# Design review: a nanobody against a phage tail assembly protein

The target is a phage tail assembly protein from Betaproteobacteria, possibly one domain of it, and the binder is a nanobody.

Target sequence: MITQVGVLPVGIEVDGVVHSEFELRPQLVRDSIEALKDERAVGNDSLFGLALLAQQLMKLGSLQKEQITLDLLLDAYDVDMSVLMEAAASLRERLKTFRGEASQPAQAAATTA

Starting binder sequence: QVQLVETGGGLVQAGGSLRLSCAASGRTFSEYIMAWFRQAPGTEREFVALIVTNSLTKYADSVKGRFVISRDNDKNMAYLQMNSLKSEDTAIYYCGATTRKHVKVDGNKVDLDYWGQGTQVTVSS

This is the structural model for those sequences.
């Protein structure tokens, strides 16, 4: 399963602990169904999108999965949400070629100062 | 601009242990995503382990349970503790880093921006 692993620039604080490290999985059809169970997401594309991201987050810091909710993401800083949305967009693009890419050799870039 | 220098490579007997270190330059080390890769003769470079800025880690299946990646943000260091070494672990080990906020994780496909020169690890039977 492909994922996107990353870090939020500011992080989300829960009970005095800042959670910044994340792992996103690809969006599944069931995520849309689950997101629509929150009445606020019905007819509101922005809230629906946030509810989807909450479903896709496999990890956010040390939070339990049940703590990763639409309400949690609503309190996120805008710069943090931009990183999550970019990571989600990267996953969607990767899915278009994912089965073809799975057979390709790893490519590493050599970098000098 | 990031410079990475690996140390700690050498010759070790199978079943033994070795700890690799990666010293990173730069003012924002705590923001880097760090990784280790390796390349054996006649093979392509393969992913070994990744650590995000604090404690989130990912491992290749071939090293899971034997290798531990860690970092010390105060010292600008990343580490790879290699235990229960096998001859198949013989390779040049590279430290890699990115300042981007997220990276792909899928087998050997990782798009890091900076790499060290590598350190040789040789496991003898």
């Amino acid at each position: 399963m492909i994922t996107q692993v990353g870090v939020l620039p500011v992080g989300i604080e829960v009970d005095g602990v800042v959670h910044s490290e994340f792992e996103l999985r690809p969006q599944l059809v069931r995520d849309s169904i689950e997101a629509l169970k929150d009445e606020r997401a019905v007819g509101n594309d922005s809230l629906f999108g946030l509810a989807l991201l909450a479903q896709q987050l496999m990890k956010l810091g040390s939070l339990q999965k049940e703590q990763i909710t639409l309400d949690l993401l609503l309190d996120a800083y805008d710069v943090d949400m931009s990183v999550l949305m970019e990571a989600a967009a990267s996953l969607r693009e990767r899915l278009k070629t994912f089965r073809g890419e799975a057979s390709q050799p790893a490519q590493a870039a050599a970098t000098t100062a | 601009q990031v410079q990475l220098v690996e140390t700690g490579g050498g010759l070790v007997q199978a079943g033994g242990s070795l700890r690799l270190s990666c010293a990173a330059s730069g003012r924002t080390f705590s923001e880097y995503i760090m990784a280790w890769f390796r390349q054996a003769p006649g093979t392509e470079r393969e992913f070994v382990a990744l650590i995000v800025t604090n404690s989130l880690t990912k491992y290749a299946d071939s090293v899971k349970g034997r290798f531990v990646i860690s970092r010390d943000n105060d010292k600008n260091m990343a580490y790879l503790q290699m235990n229960s070494l096998k001859s198949e672990d013989t390779a040049i080990y590279y430290c890699g880093a990115t300042t981007r906020k997220h990276v792909k994780v899928d087998g050997n496909k990782v798009d890091l921006d900076y790499w060290g020169q590598g350190t040789q690890v040789t496991v003898s039977s």

Both chains are numbered sequentially as shown. Every structure here is a computed model, and every binding outcome is judged from those models, not measured.

## L56->I

L56 sits in CDR2 of the binder. Its backbone hydrogen-bonds to the target's E21, and its side chain lies against E21, F22 and K59. The change swaps one greasy side chain for another of the same size.

In this binder, L56->I is predicted to reduce binding, and by a large margin. The template stays as it was. The model of the variant is too uncertain to read contacts from. Isoleucine branches next to the backbone and leucine does not, so side-chain shape may matter here as well as greasiness.

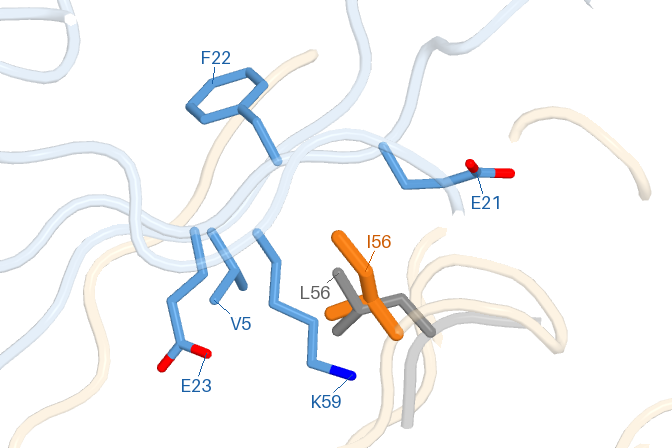
Close-up of L56->I, with the old side chain in gray, the new one in orange and target residues V5, E21, F22, E23 and K59 in blue. In every panel, a dashed line is a polar contact in that particular model; the text goes by what most predictions agree on, which may be fewer bonds.

## L50->R with L56->V

Both changes are in CDR2. L50 rests on the target's V5, and L56 has the contacts with E21, F22 and K59 described above. One change brings in a long, charged side chain, and the other shortens a greasy one.

Predicted affinity of the binder for the target following L50->R and L56->V, with the template as reference, decreases sharply. The template is kept. No reliable placement emerges for either new residue, and the pair cannot be split into separate effects. A charge beside greasy V5 is one plausible problem, and the trimmed side chain at 56 is another.

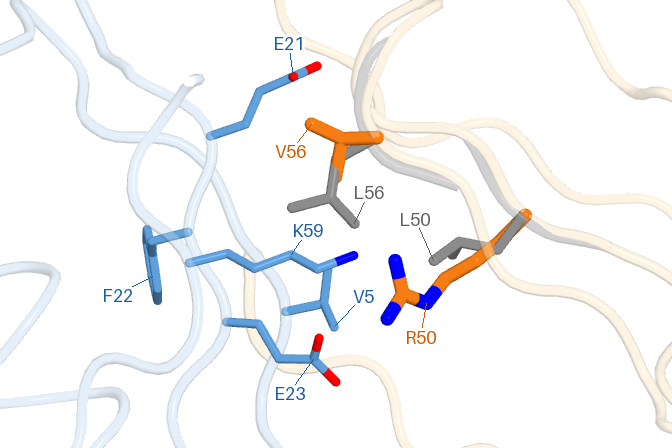
Close-up of L50->R and L56->V, the variant laid onto the earlier design's pose, with target residues V5, E21, F22, E23 and K59.

## N108->V

N108 is in CDR3, at the edge of the interface, where it only grazes the target's A106. The change replaces a polar side chain with a small greasy one.

As a result of N108->V, predicted affinity increases, and the variant becomes the new template. V108 itself has no lasting contact with the target. Elsewhere, V105 now leans on T3, while L50 loses V5 and D106 loses I2. These contacts do not explain the gain.

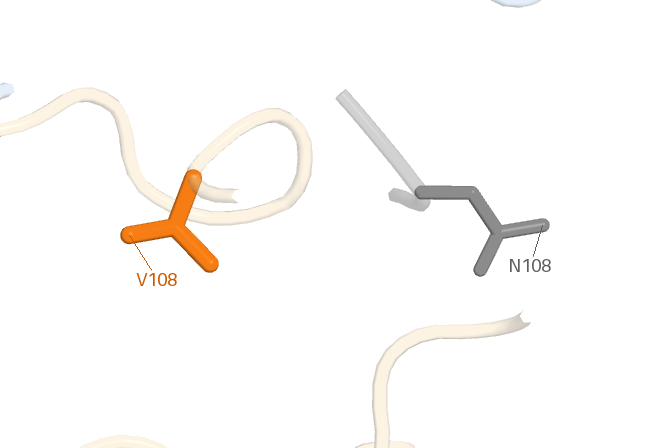
Close-up of N108->V, the old binder laid onto the new pose, with no target residue close enough to be drawn.

## E31->L with K101->P

E31, in CDR1, has no lasting contact with the target. K101, in CDR3, pairs backbone to backbone with the target's V7 and lies against V83. The changes put a greasy residue at 31 and a rigid one at 101.

Binding of the binder after E31->L and K101->P is predicted to be far worse than that of the template, which is retained. The model gives no trustworthy position for either new side chain. Proline restricts the backbone, which may disturb CDR3, but this variant alone cannot say which change does the harm.

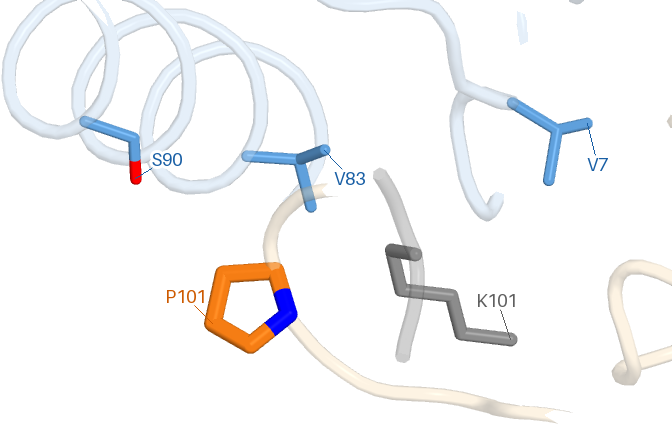
Close-up of K101->P from the paired variant, laid onto the earlier design's pose, with target residues V7, V83 and S90.

## K101->P

Here the proline at 101 is introduced alone, into the same template, where K101 pairs with V7 through the backbone and touches V83.

If K101->P is introduced into the binder, binding to the target is predicted to weaken. The template does not change. P101 keeps both the V7 pairing and the V83 contact, but the whole pose shifts. F37 and R45 now reach A108, and L50 reaches V5, so added contacts do not rescue the variant. The rigid proline may hold the loop in a less suitable shape. The loss is smaller than with E31->L alongside, which suggests that the leucine at 31 adds to the damage in that pairing.

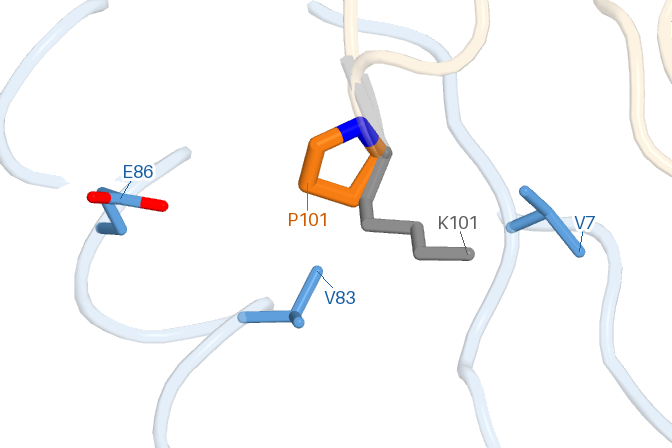
Close-up of K101->P alone, with target residues V7, V83 and E86.

## S55->R with V105->Y

S55, in CDR2, comes only marginally near the target's E21 and K59 in the current template. V105, in CDR3, pairs with T3 through the backbone and nestles against T3 and V5. The changes add a long positive side chain at 55 and a large aromatic one at 105.

The predicted binding outcome for S55->R and V105->Y, with the template as the point of comparison, is a gain. The variant becomes the new template. R55 forms a salt bridge with E21. Y105 keeps the T3 pairing and the V5 contact, and its backbone hydrogen-bonds to R94. Opposite charges at 55 and E21 offer a sensible partial reason, but the gain belongs to the pair.

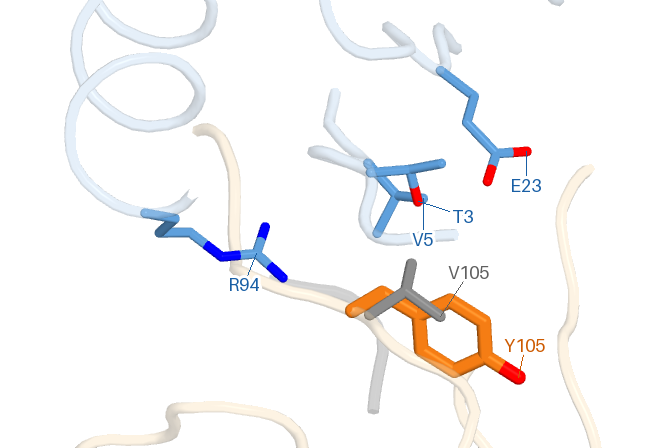
Close-up of V105->Y, with target residues T3, V5, E23 and R94.

## K104->S

K104, in CDR3, lies along the target's R94, so two positively charged side chains are neighbors. The change puts a short, uncharged, polar residue there.

In this binder, K104->S is predicted to boost binding, and the variant becomes the new template. S104 touches I2 and R94 and hydrogen-bonds to Q4. In exchange, Y105 loses its contact with V5 and its backbone hydrogen bond to R94. Removing a positive charge from beside R94 is a likely reason for the gain.

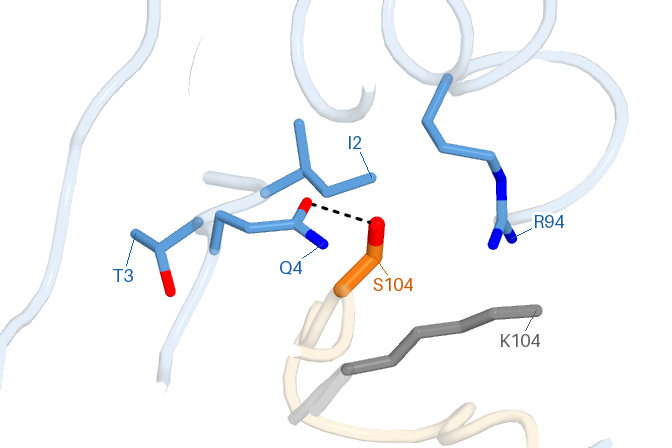
Close-up of K104->S, with target residues I2, T3, Q4 and R94.

## V103->Q

V103 is in the middle of CDR3 and pairs backbone to backbone with the target's V5. The change makes the side chain longer and polar.

Predicted affinity of the binder for the target following V103->Q, with the template as reference, falls steeply. The template remains in place. The modelled complex is too unsure to show what Q103 touches. Glutamine is bulkier than valine as well as more polar, and either property could be unwelcome at this spot.

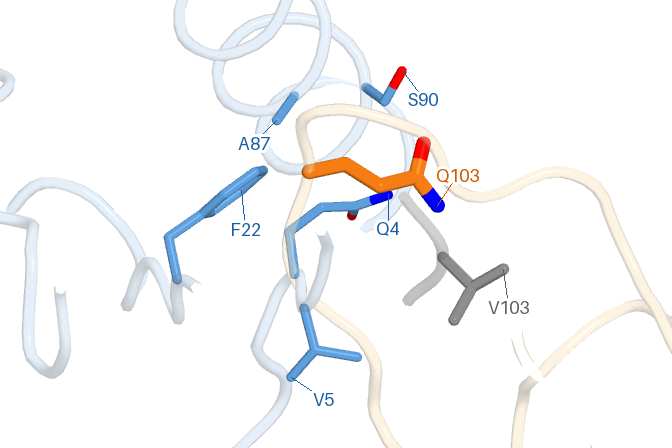
Close-up of V103->Q, the variant laid onto the earlier design's pose, with target residues Q4, V5, F22, A87 and S90.

## D106->L

D106, in CDR3, lies against the target's I2 and F98. Both neighbors are greasy, so leucine might look like a natural replacement.

As a result of D106->L, predicted affinity drops by a large margin, and the template is kept. No dependable pose is available for L106, so the contacts offer no direct explanation. The change does remove a negative charge from a loop that runs close to the target's R94, which may be part of the cost.

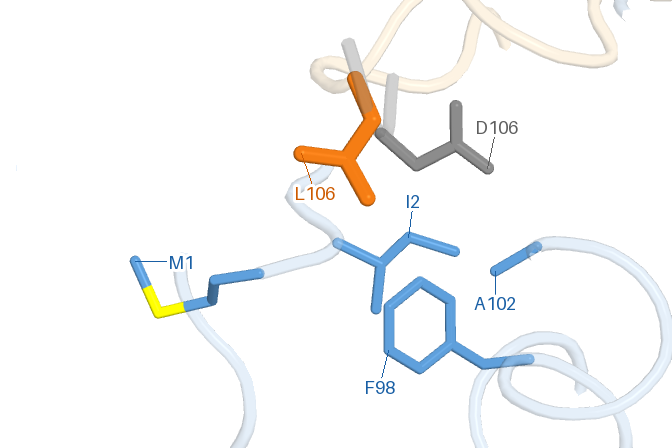
Close-up of D106->L, the variant laid onto the earlier design's pose, with target residues M1, I2, F98 and A102.

## R55->E with K109->R

R55, in CDR2, holds its salt bridge with the target's E21. K109, in CDR3, forms a salt bridge with E101 but also sits near R94, which has the same charge. One change reverses the charge at 55, and the other keeps it at 109.

Binding of the binder after R55->E and K109->R is predicted to be on par with that of the template, which carries on unchanged. E55 has only slight contact with E21 and K59. R109 hydrogen-bonds to the backbone of E101 and rests on E101 and A102. Better contacts at 109 may offset the lost salt bridge at 55, though the pair does not prove it.

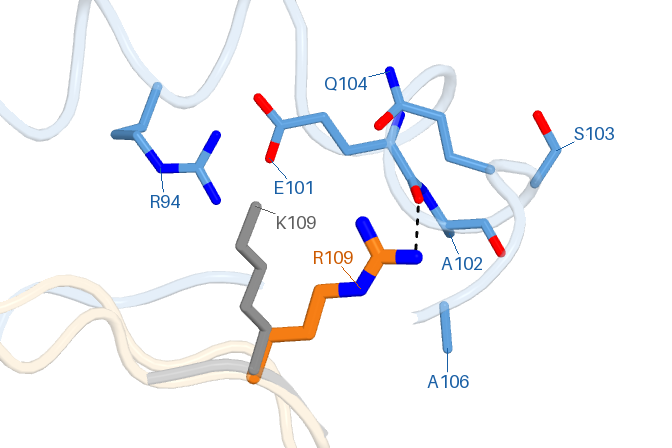
Close-up of K109->R, with target residues R94, E101, A102, S103, Q104 and A106.

## V103->F

This change returns to V103, whose backbone pairs with the target's V5. It keeps the residue greasy but makes it much larger.

If V103->F is introduced into the binder, binding to the target is predicted to weaken greatly. The template stands. F103 retains the backbone pairing and adds side-chain contact with V5, and H102 gains F22, but V52 loses both V5 and G6. The extra bulk may push neighboring parts of the interface out of place. Size could also have counted against glutamine here.

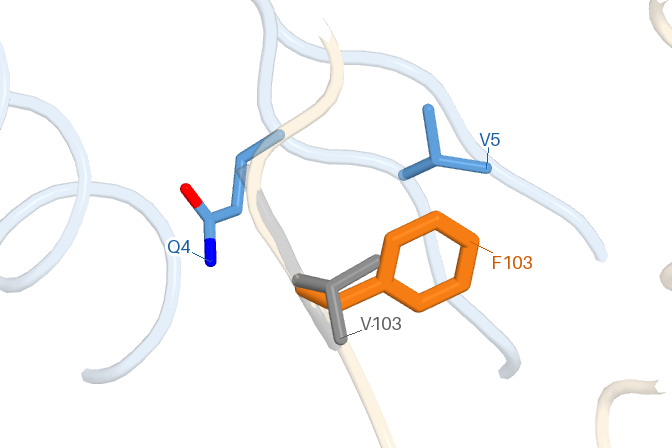
Close-up of V103->F, with target residues Q4 and V5.

## K58->N with H102->L

K58, in CDR2, forms a salt bridge with the target's E23. H102, in CDR3, hydrogen-bonds to Q4 and lies against Q4, E86 and A87. The first change removes a charge, and the second replaces a polar aromatic ring with a greasy chain.

The predicted binding outcome for K58->N and H102->L, with the template as the point of comparison, is a heavy loss. The template is not replaced. The variant's contacts cannot be read with any confidence. Both changes remove polar or charged partners the target was using, and the pair does not show which matters more.

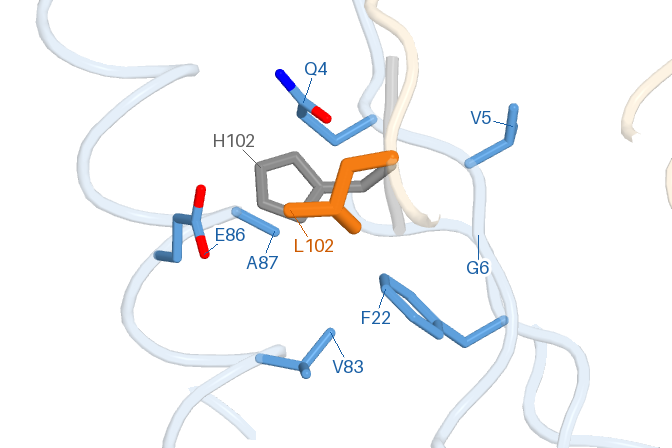
Close-up of H102->L, with target residues Q4, V5, G6, F22, V83, E86 and A87.

## D111->A

D111 is in CDR3 but makes no lasting contact with the target. The change removes its charge and most of its side chain.

In this binder, D111->A is not predicted to alter binding noticeably, and the template is retained. A111 makes no lasting contact either. That fits a position where the target has little stake in the side chain.

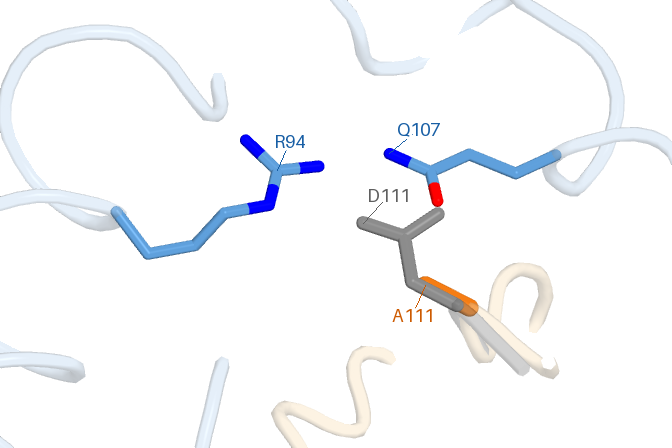
Close-up of D111->A, with target residues R94 and Q107.

## V52->L with H102->F

V52, in CDR2, touches the target's V5 and G6. H102 again contributes its hydrogen bond to Q4 and its contacts with Q4, E86 and A87. Both changes enlarge the side chain, and the second also gives up polarity.

Predicted affinity of the binder for the target following V52->L and H102->F, with the template as reference, decreases markedly. The template holds its place. The pose shifts. L52 meets V5 and V7, while F102 touches Q4, F22, E86, A87 and S90. N54 gains V7, K58 gains V5, and S104 gains a backbone hydrogen bond to Q4. Against that, R55 loses its salt bridge with E21, and L56 loses V5 and K59. The added bulk may force this trade, but the two changes cannot be separated.

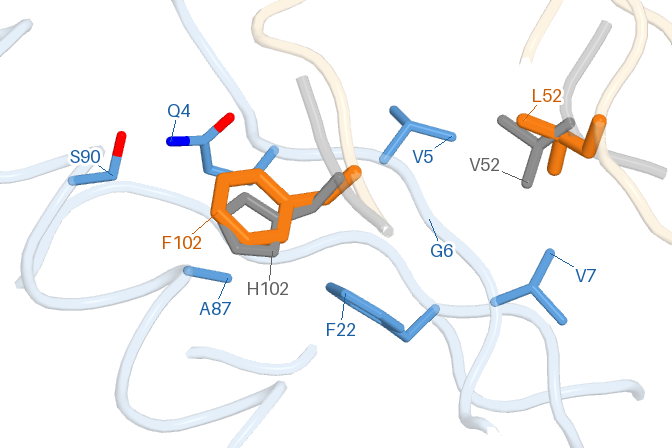
Close-up of V52->L and H102->F, with target residues Q4, V5, G6, V7, F22, A87 and S90.

## Y105->V with K109->Q

Y105 pairs with the target's T3 through the backbone. K109 forms its salt bridge with E101 near the like-charged R94. The changes restore the starting valine at 105 and remove the charge at 109.

As a result of Y105->V and K109->Q, predicted affinity decreases, and the template is unchanged. V105 keeps the T3 pairing. Q109 makes only glancing contact with R94, and D106 gains a salt bridge with R94. Loss of the salt bridge to E101 is a reasonable suspect, but the smaller side chain at 105 may contribute.

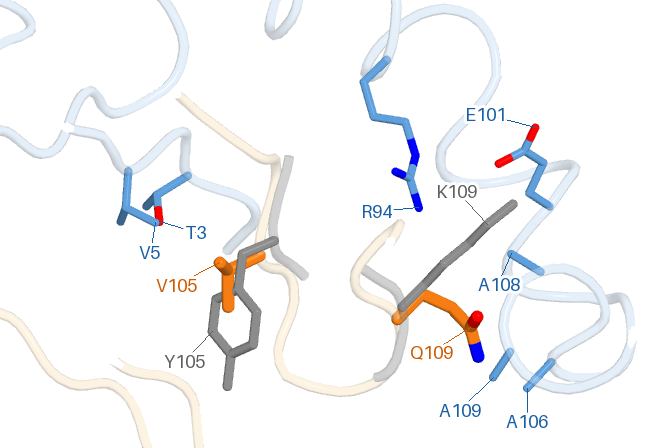
Close-up of Y105->V and K109->Q, with target residues T3, V5, R94, E101, A106, A108 and A109.

## K58->H

K58, with its salt bridge to the target's E23, is now changed alone. Histidine is shorter but can still form hydrogen bonds.

Binding of the binder after K58->H is predicted to be about on par with that of the template, which is kept. H58 hydrogen-bonds to E23. Keeping a polar partner for E23 may be enough at this position.

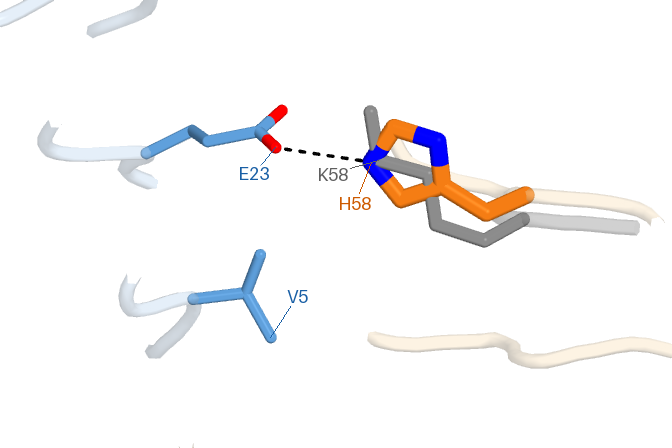
Close-up of K58->H, with target residues V5 and E23.

## V108->I

V108, in CDR3, only skims the target's Q104. The change makes this greasy side chain slightly larger.

If V108->I is introduced into the binder, binding to the target is predicted to stay about the same. The template continues. I108 makes no lasting contact with the target, which is consistent with a tolerant edge position.

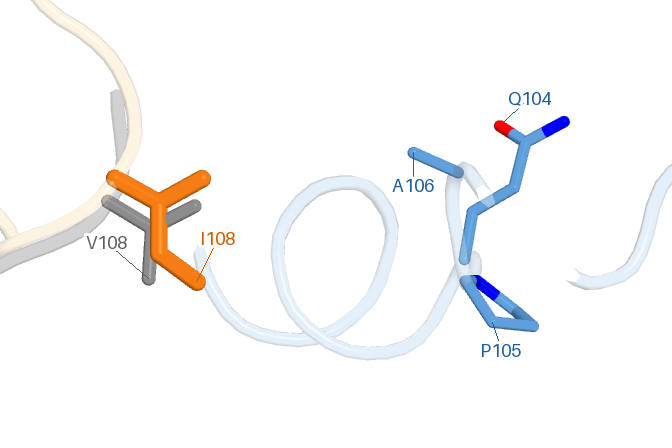
Close-up of V108->I, with target residues Q104, P105 and A106.

## V108->Y

The same V108, marginal to Q104, is now exchanged for a much larger aromatic residue.

The predicted binding outcome for V108->Y, with the template as the point of comparison, is a wash, and the template does not move. Y108 finds no lasting contact either. The extra size appears to be neither used nor resisted by the target.

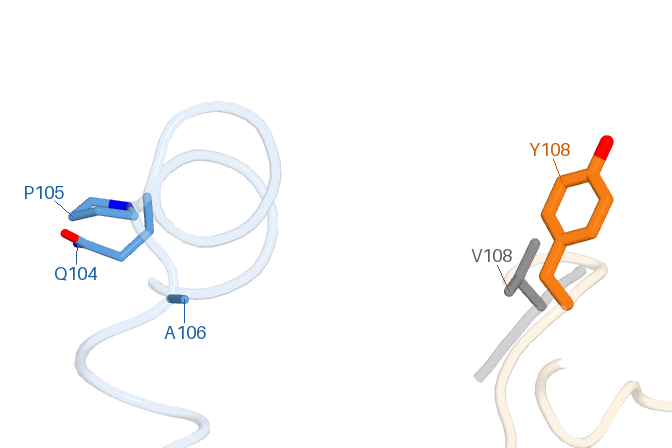
Close-up of V108->Y, with target residues Q104, P105 and A106.

## K101->Y with V110->D

K101 pairs with the target's V7 through the backbone and lies against V83. V110, also in CDR3, has no lasting contact with the target. The changes place an aromatic ring at 101 and a negative charge at 110.

In this binder, K101->Y and V110->D are together predicted to reduce binding, so the template is kept. Y101 preserves the V7 pairing and the V83 contact and adds P9. The pose shifts, however: D106 gains a salt bridge with R94, while S104 loses I2 and its hydrogen bond to Q4. Losing the S104 contacts may outweigh the gains, but the cause could lie with either change.

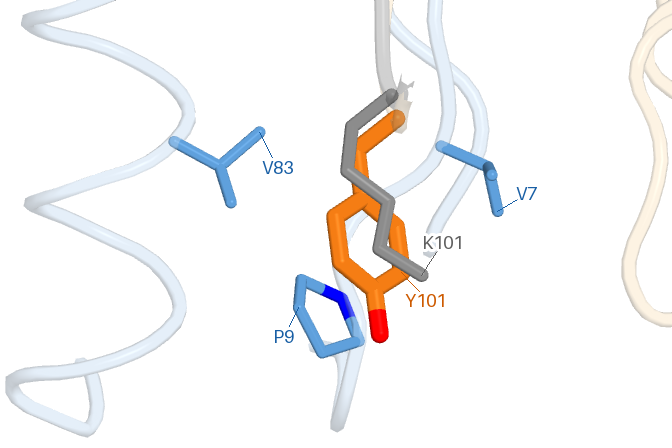
Close-up of K101->Y, with target residues V7, P9 and V83.

## The best design

The best design is the template that K104->S produced. It differs from the start by N108->V, S55->R, V105->Y and K104->S, and its predicted binding is far better than that of the starting design.

Best binder sequence: QVQLVETGGGLVQAGGSLRLSCAASGRTFSEYIMAWFRQAPGTEREFVALIVTNRLTKYADSVKGRFVISRDNDKNMAYLQMNSLKSEDTAIYYCGATTRKHVSYDGVKVDLDYWGQGTQVTVSS

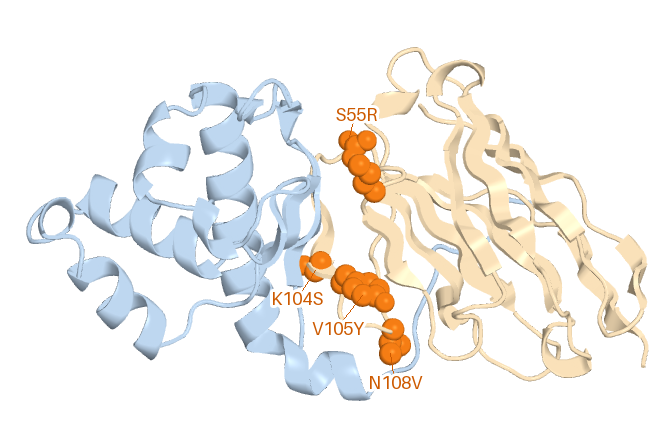
The whole complex of the best design, target in pale blue and binder in pale orange, with the changed side chains at 55, 104, 105 and 108 as orange spheres.

## What this target wants from a binder

The predictions favor a binder whose CDR3 runs along the target's first strand, from T3 to V7, while CDR2 covers E21, E23 and K59.

In CDR2, they favor leucine at 56: isoleucine alone is costly, and valine fails in company with L50->R. Position 58 wants a polar partner for E23, and lysine and histidine serve about equally. Arginine at 55 suits E21 and arrives with a gain, but the even result for R55->E with K109->R means it may not be essential.

In CDR3, valine at 103 looks close to mandatory, since both larger replacements fail badly. Position 104 favors a small polar residue over a positive charge facing R94. Aspartate at 106 should stay; leucine is a poor substitute despite its greasy neighbors. Lysine is the best residue seen at 101, and proline there is harmful by itself. At 109, a positive charge near E101 looks useful, though it was changed only in pairs. The same caution applies to tyrosine at 105 and to histidine at 102, whose contacts with Q4, E86 and A87 make it worth keeping.

Position 108 accepts valine, isoleucine or tyrosine about equally, with valine preferred over the original asparagine. Position 111 tolerates alanine, so both offer room for other needs. What the predictions warn against most is added bulk at 103, rigidity at 101, and positive charge at 104. They also show that a variant can gain contacts and still lose ground, so a new contact is best judged by what the rest of the interface gives up for it.